# An antibody Fv against the HMA domain of mercuric reductase

A lone tyrosine, on a loop beside an alanine-rich helix, was the only aromatic residue at this site on the HMA domain of *Pseudomonas fluorescens* mercuric reductase. All structures and outcomes here were computed predictions, judged at the interface rather than measured.

Target sequence: MTEITVNGMTCTSCATHVKDALEKIPGVNAAVVSYPESRAQVMADTAVSHNQLLAAIAALGYQGS

Starting Fv: VH: QVQLVQSGAEVKKPGSSVKVSCKASGGTISNDPISWVRQAPGQGLEWMGWILAVVGLTNYAQKFQGRVIITADESSNTAYMELNSLKSEDTAVYYCAKNSLSRGSSPGEAGVHFLEIWGQGTMVTVSS VL: DIVLTQTPLSLPVSLGDQASISCRSSQSLLHSDGNNGFHWYLQKPGQSPKLLIYKISNRASGVPDRFSGSGSGTDFTLKISRVEAEDLGVYFCSQSSHRLNTTFGAGTKLELK

Co-folded model of the target and the binder:
């Protein structure tokens, strides 16, 4: 499991959008995203790198770390 | 100075498929989404979908779900759009466009994407 | 699904006129996770579309200051203070939601009377 801080989410629909996008990445099994906690917890195959997840979050217009 | 150069015009029969290429120069396609937008003759713009090449993430407009496949080859810096089961109403100019990101005005605000760089377009004609 | 409705669809002008083009969104764009995700594109005859205004009111590089954008929520306006021949073409409003889903208005053709 990889934990990512996700800044820029302002509502439940933002968190749903991030979850849906992360779960579409090949090798991601599940994502739990919380906008109050600015956090995504991602369950992924070992081939999925932290930097790939950060790239996806950045492309959606959020700041991941 | 990113430039997007698309493959040449195509004439297709109904029921066939077309695959249009979009090669970038002056920058990579990997980290910014590449969108595909079409325009039927005399009509407006219709967004079809995008790809984020670095992770293989795609998103398709509902209208094209099941018929469109957007792919990318990072090594050749080229995105592709394949449209299957062609009909005469698919006759259009097909554009690729690179999204650019403008950051939010405050820390923690989401950024905003827009289609800043466009390819020259590829005419696809579907006729018997 | 966000629908953008442009008015008018055709706008005949004389050179030097002020022009105004409206675009209405079926949903507030302020609520999306990308605030100010509203843009204008210009497609001149025989050319690809080009970005004109991004984030409601920001002019793209090389766009003259006679172009201005305004609006919020559901109602957006593009104004041209003095129309020149190079401004003729089709103007499309657009939104880019938090999933990068892009919707275009039907277009407004700016043409000579």
């Amino acid at each position: 499991m990889t934990e990512i801080t996700v800044n820029g989410m302002t509502c439940t629909s933002c968190a749903t959008h991030v979850k849906d996008a992360l779960e579409k990445i090949p090798g991601v099994n599940a994502a739990v995203v919380s906008y109050p906690e600015s956090r995504a917890q991602v369950m992924a195959d070992t081939a999925v790198s932290h930097n790939q997840l950060l790239a996806a979050i950045a492309a959606l217009g959020y700041q991941g770390s | 100075q990113v430039q997007l150069v698309q493959s040449g015009a195509e004439v297709k029969k109904p029921g066939s498929s077309v695959k249009v290429s979009c090669k970038a120069s002056g920058g990579t396609i990997s980290n910014d989404p590449i969108s595909w937008v079409r325009q039927a003759p005399g009509q407006g713009l219709e967004w079809m979908g995008w790809i984020l090449a670095v992770v293989g993430l795609t998103n398709y407009a509902q209208k094209f779900q099941g018929r469109v496949i957007i792919t990318a080859d990072e090594s050749s810096n080229t995105a592709y759009m394949e449209l299957n089961s062609l009909k005469s109403e698919d006759t259009a100019v097909y554009y690729c466009a690179k999204n650019s990101l403008s950051r939010g005005s405050s820390p923690g605000e989401a950024g905003v994407h827009f289609l800043e760089i466009w390819g020259q377009g590829t005419m696809v004609t579907v006729s018997s | 699904d966000i629908v953008l409705t442009q008015t008018p669809l055709s706008l005949p002008v004389s050179l030097g006129d002020q022009a105004s083009i409206s675009c209405r969104s079926s949903q507030s764009l302020l609520h999306s996770d990308g605030n100010n995700g509203f843009h204008w594109y210009l497609q001149k005859p025989g050319q690809s579309p080009k970005l004109l205004i991004y984030k409601i009111s920001n002019r793209a590089s090389g766009v003259p200051d006679r172009f201005s954008g305004s609006g919020s929520g559901t109602d957006f306006t593009l104004k041209i203070s003095r129309v020149e021949a190079e401004d003729l073409g089709v103007y499309f409003c657009s939104q880019s939601s938090h999933r990068l889903n892009t919707t275009f208005g039907a277009g407004t053709k700016l043409e000579l009377k």

HC and LC denote the binder's heavy and light chains, each numbered sequentially. Each mutant was built on and compared with the incumbent, the best design up to that point.

## CDR-H2 and the third loops

Introduced into the binder, HC L57Y lowered predicted affinity. The CDR-H2 leucine had rested against target A21 and K24, whereas the mutant could not be placed reliably. A rigid aromatic ring may have been too bulky for that helix surface.

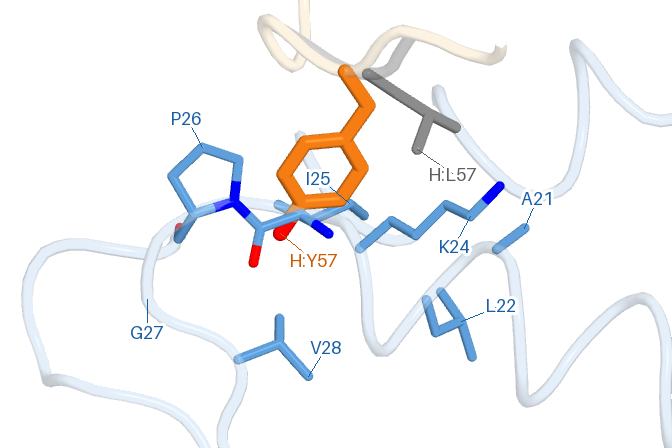
HC L57Y (old side chain gray, new orange) is overlaid on the earlier pose near target A21, K24 and I25 (blue). The close-ups each come from a single predicted structure, whose polar contacts are dashed; the text counts only contacts that most of the models share.

With HC A110P and LC L100D, modelled binding improved, and both were kept. The CDR-H3 proline met target Y62 as alanine had, perhaps stiffening the loop. In CDR-L3, aspartate traded leucine's glancing contact with target A59 for a hydrogen bond to target H17. HC L57 also reached target I25. Either replacement could have driven the gain.

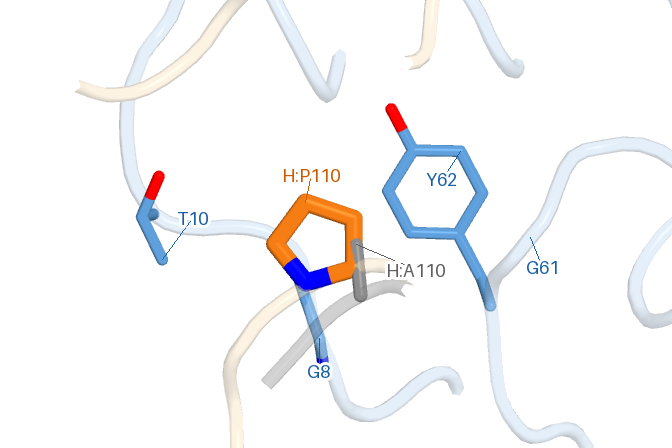
HC A110P is shown with target G8, T10, G61 and Y62.

Given HC G56A and LC R99L, the binder was predicted to bind better, and this pair also carried forward. Alanine's methyl in CDR-H2 settled against target P26, which glycine had only grazed, plausibly adding nonpolar contact. The CDR-L3 arginine had lain against target H17, while leucine merely brushed target A59.

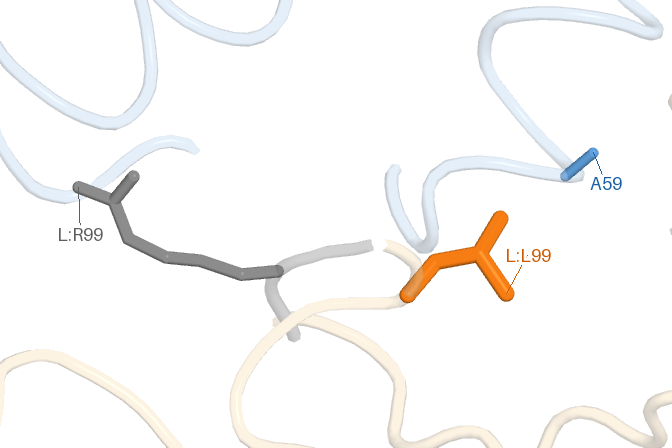
LC R99L is shown near target A59, with the old binder overlaid on the new pose.

The HC V54T/H113R mutant was expected to bind less avidly than the incumbent. Threonine preserved the CDR-H2 backbone hydrogen bond to target Q52. In CDR-H3, arginine retained histidine's bond to the target A59 backbone and added one to that of L60. HC L101 shifted from target G61 to A58, and packing grew elsewhere, so the contacts did not readily explain the decline.

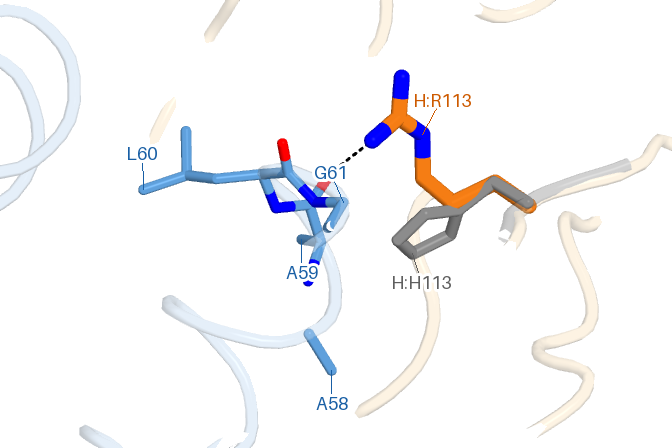
HC H113R is shown beside target A58 through G61, with the old binder overlaid on the new pose.

Together, HC V55S and LC D100P raised predicted affinity and entered the incumbent. Valine had packed against target I25 and Q52. Serine still touched I25 and hydrogen-bonded to the Q52 backbone, suggesting that a small hydroxyl suited this spot. The LC aspartate had already lost steady contact, and proline only skimmed target A59. HC N31 gained a bond to target N51, HC L52 moved from target A59 to A55, and HC L57 added target A56.

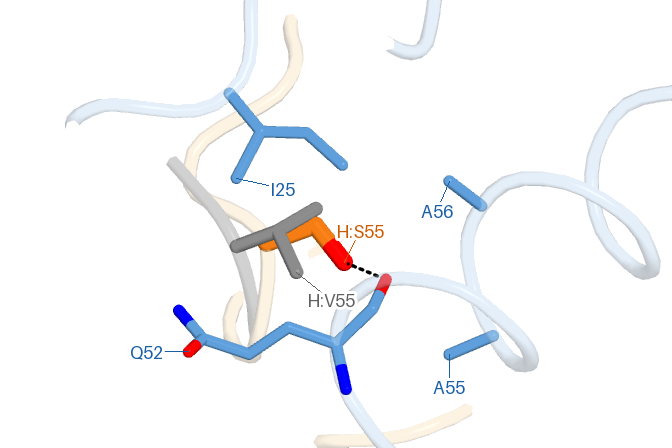
HC V55S is shown with target I25, Q52, A55 and A56.

When HC A56V and L101Y were introduced, modelled binding weakened sharply. Valine still met target P26, and the CDR-H3 tyrosine kept leucine's contact with target G61 while bonding to its backbone. However, HC L57 left target I25, and HC R103 lost its hydrogen bond to the target Y62 backbone. The larger side chains may have displaced their neighbours.

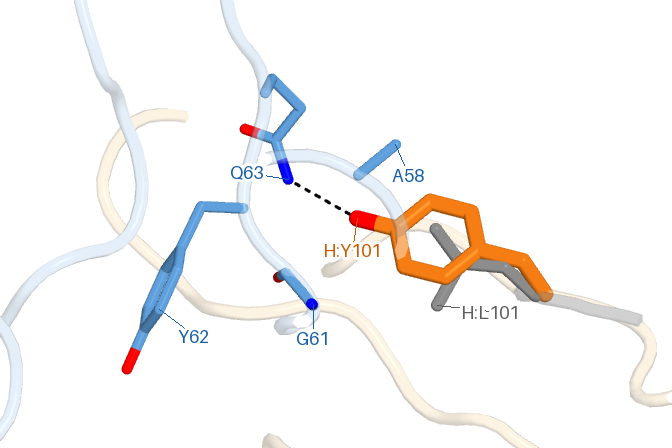
HC L101Y is shown with target A58, G61, Y62 and Q63.

Given HC S55H and L57V, the binder was expected to bind far worse. Serine had engaged target I25 and Q52, and leucine had spanned target A21, K24, I25 and A56. No trustworthy pose emerged, so crowding by histidine and valine's shorter reach remained conjectures.

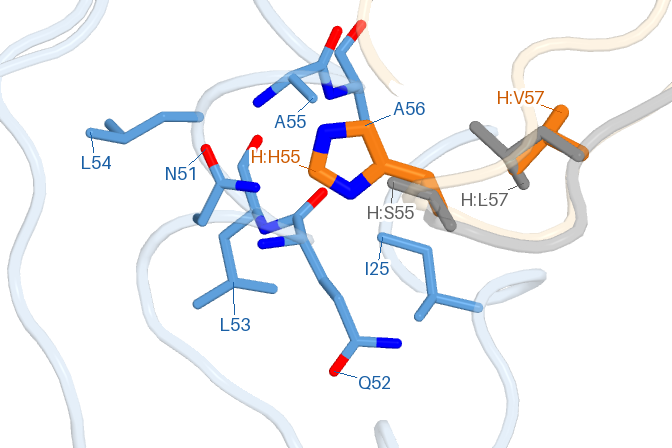
HC S55H and L57V are overlaid on the earlier pose near target I25, Q52 and A56.

The HC W50Y/V54H mutant was predicted to bind far less avidly than the incumbent. In CDR-H2, tryptophan had covered target A59, and valine's backbone had bonded to target Q52. The mutant's placement was too uncertain to tell which replacement did the damage.

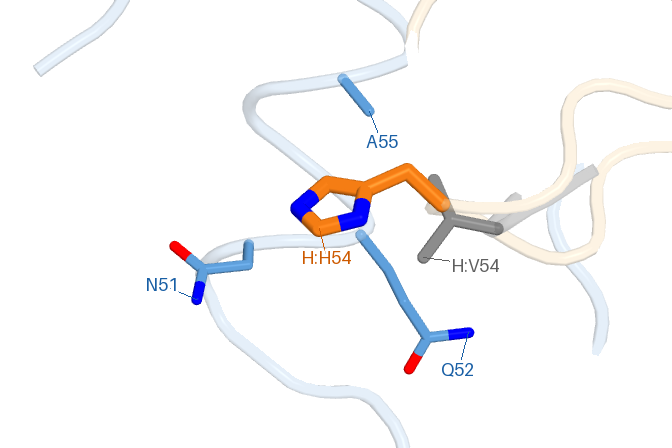
HC V54H is shown near target N51, Q52 and A55.

## The edge of the interface

On its own, HC D32H reduced predicted affinity. Neither residue at this CDR-H1 position touched the target steadily, yet the bond from HC R103 to the target Y62 backbone disappeared. The aspartate may have helped position CDR-H3 indirectly.

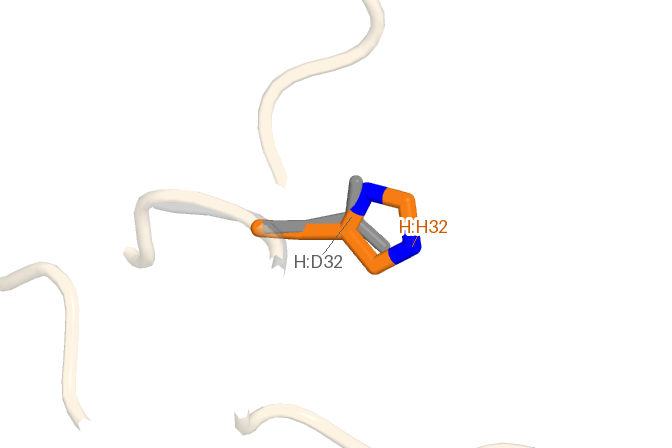
HC D32H is shown with no target residue close enough to draw.

With LC S97N, computed binding improved, making this mutant the incumbent. Neither serine nor asparagine made lasting target contact from CDR-L3. HC L101 gained target A58 while HC L57 released target A21, changes that left the benefit unexplained.

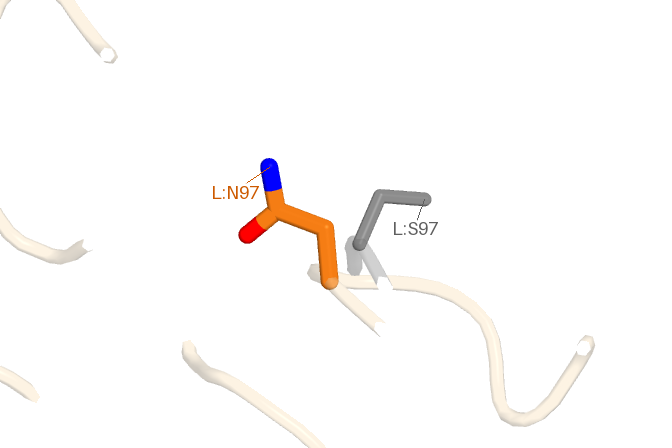
LC S97N is shown without any target residue in range.

## CDR-H3 and its neighbours

Given HC H113A and LC F38L, the binder was predicted to bind much worse. Histidine had packed against target A59 and bonded to its backbone, whereas alanine, short and nonpolar, did neither. That was a plausible cause, although the CDR-L1 replacement, out of steady contact before and after, could also have disturbed the Fv.

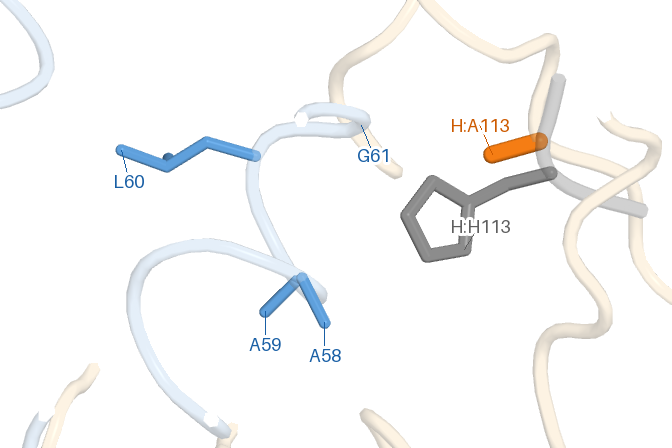
HC H113A is shown with target A58, A59, L60 and G61.

The HC L101W/R103K mutant was expected to bind much less avidly than the incumbent. Leucine had covered target A58 and G61, while tryptophan lay across G61, Y62 and Q63. Arginine had bonded to the target Y62 backbone and leaned on Q63, but lysine hardly reached Q63. New contacts from HC H113 to target A58 and LC H98 to target L60 apparently could not compensate.

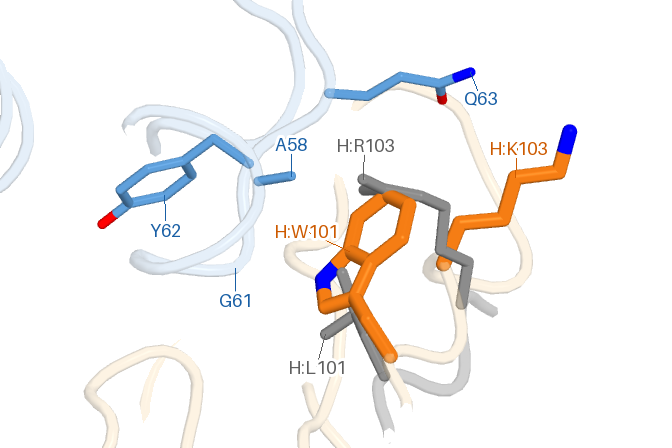
HC L101W and R103K are shown with target A58, G61, Y62 and Q63.

Introduced together, HC N31D and V54T cut predicted affinity severely. Aspartate, which lacks asparagine's donor group, lost the CDR-H1 hydrogen bond to target N51. Threonine kept the backbone bond to target Q52 and added packing on Q52 and A55. Among wider shifts, HC L57 left target I25, HC L101 left target A58, and LC H98 lost its bond to the target L60 backbone.

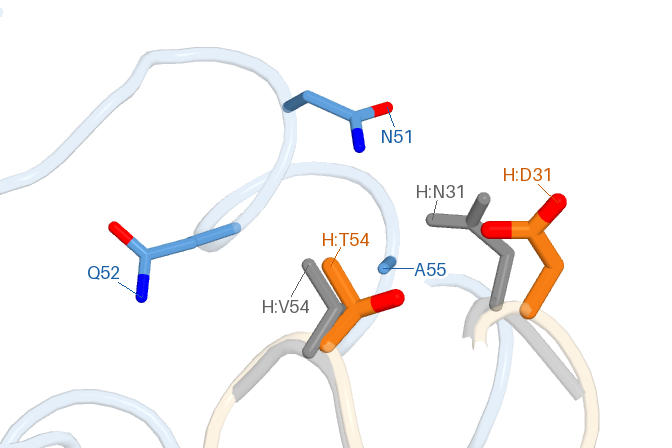
HC N31D and V54T are shown with target N51, Q52 and A55.

With HC V54P and P110I, modelled binding fell steeply. Valine's backbone had bonded to target Q52, and proline had nestled against target G8 and Y62. No dependable pose was found. A proline at HC 54 would lack a backbone NH, and isoleucine might have loosened CDR-H3, but neither idea was tested separately.

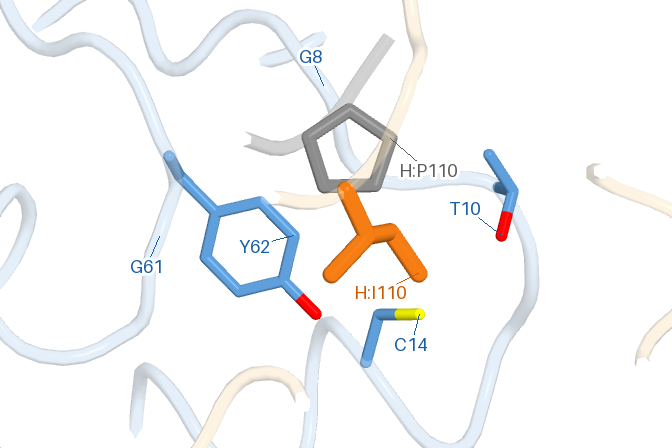
HC P110I is shown near target G8, T10, C14, G61 and Y62.

Given HC S102A and V112T, the binder was expected to bind worse. Neither CDR-H3 position held steady target contact before or after. HC R103 switched its hydrogen bond from the target Y62 backbone to Q63, perhaps reflecting a change in loop shape.

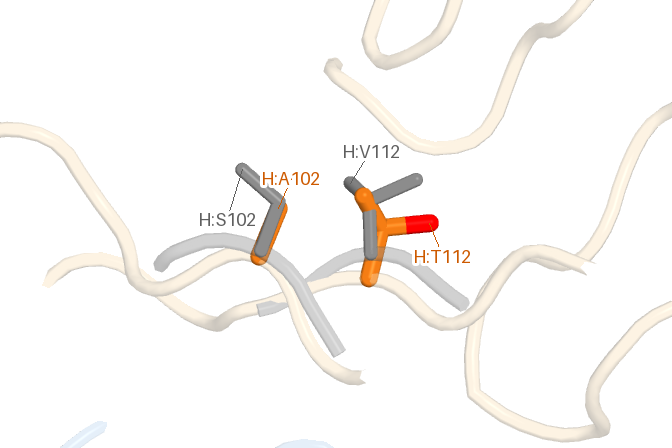
HC S102A and V112T are shown with no target residue near enough to appear.

The HC D32H mutant, now carrying LC N97, was predicted to bind far less avidly than the incumbent. The position remained out of steady contact, and HC R103 again lost the target Y62 backbone, supporting an indirect role for aspartate. HC L101 also left target A58, while HC L57 and LC H98 gained some packing.

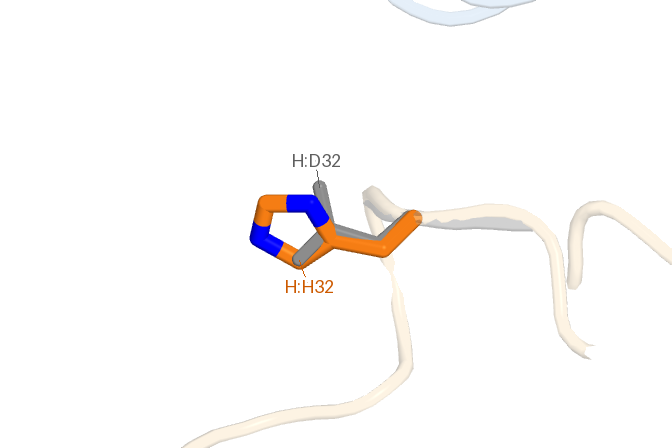
HC D32H is shown with no target residue in drawing range.

Introduced as a pair, HC S102A and H113A greatly lowered predicted affinity. Position 102 stayed clear of steady contact, while losing histidine again removed the packing and backbone bond at target A59. HC L57 slipped off target I25 and A56, and HC L101 off target A58. The recurrence implicated histidine, although it was never replaced alone.

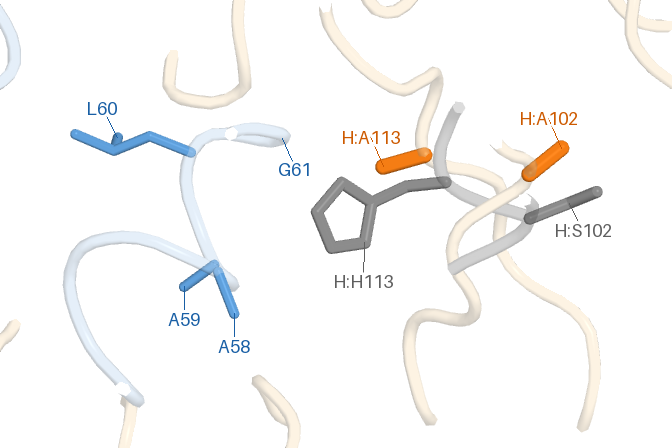
HC H113A and S102A are shown with target A58, A59, L60 and G61.

## The whole interface

The best design was the LC S97N incumbent, which also carried HC V55S, G56A and A110P and LC R99L and L100P. It was predicted to bind far better than the starting Fv, with moderate confidence in its interface.

Final Fv: VH: QVQLVQSGAEVKKPGSSVKVSCKASGGTISNDPISWVRQAPGQGLEWMGWILAVSALTNYAQKFQGRVIITADESSNTAYMELNSLKSEDTAVYYCAKNSLSRGSSPGEPGVHFLEIWGQGTMVTVSS VL: DIVLTQTPLSLPVSLGDQASISCRSSQSLLHSDGNNGFHWYLQKPGQSPKLLIYKISNRASGVPDRFSGSGSGTDFTLKISRVEAEDLGVYFCSQSNHLPNTTFGAGTKLELK

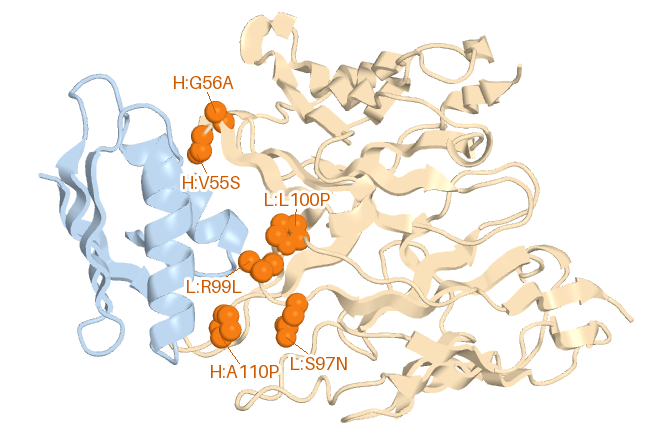
The final complex shows the target in pale blue, the binder in pale orange and the changed side chains as orange spheres.

The predictions favored nonpolar cover for the target's helices: HC P33 and W50 over target A59, and leucines at HC 52, 57 and 101 over target I25, A55, A56 and A58. Compact residues suited the margins, with HC A56 at target P26 and HC P110 at target G8 and Y62.

Hydrogen bonds in the favored design went largely to the target backbone: HC S55 to Q52, HC H113 to A59, LC H98 to L60 and G61, HC G111 to G61, and HC R103 to Y62. HC N31 supplied a neutral amide for target N51.

The predictions argued against aromatics at HC 57 or 101, replacing HC V54 or H113, and disturbing the bond from HC R103 to target Y62, though much of this evidence came from paired replacements. They also favored keeping HC D32, despite its lack of steady target contact.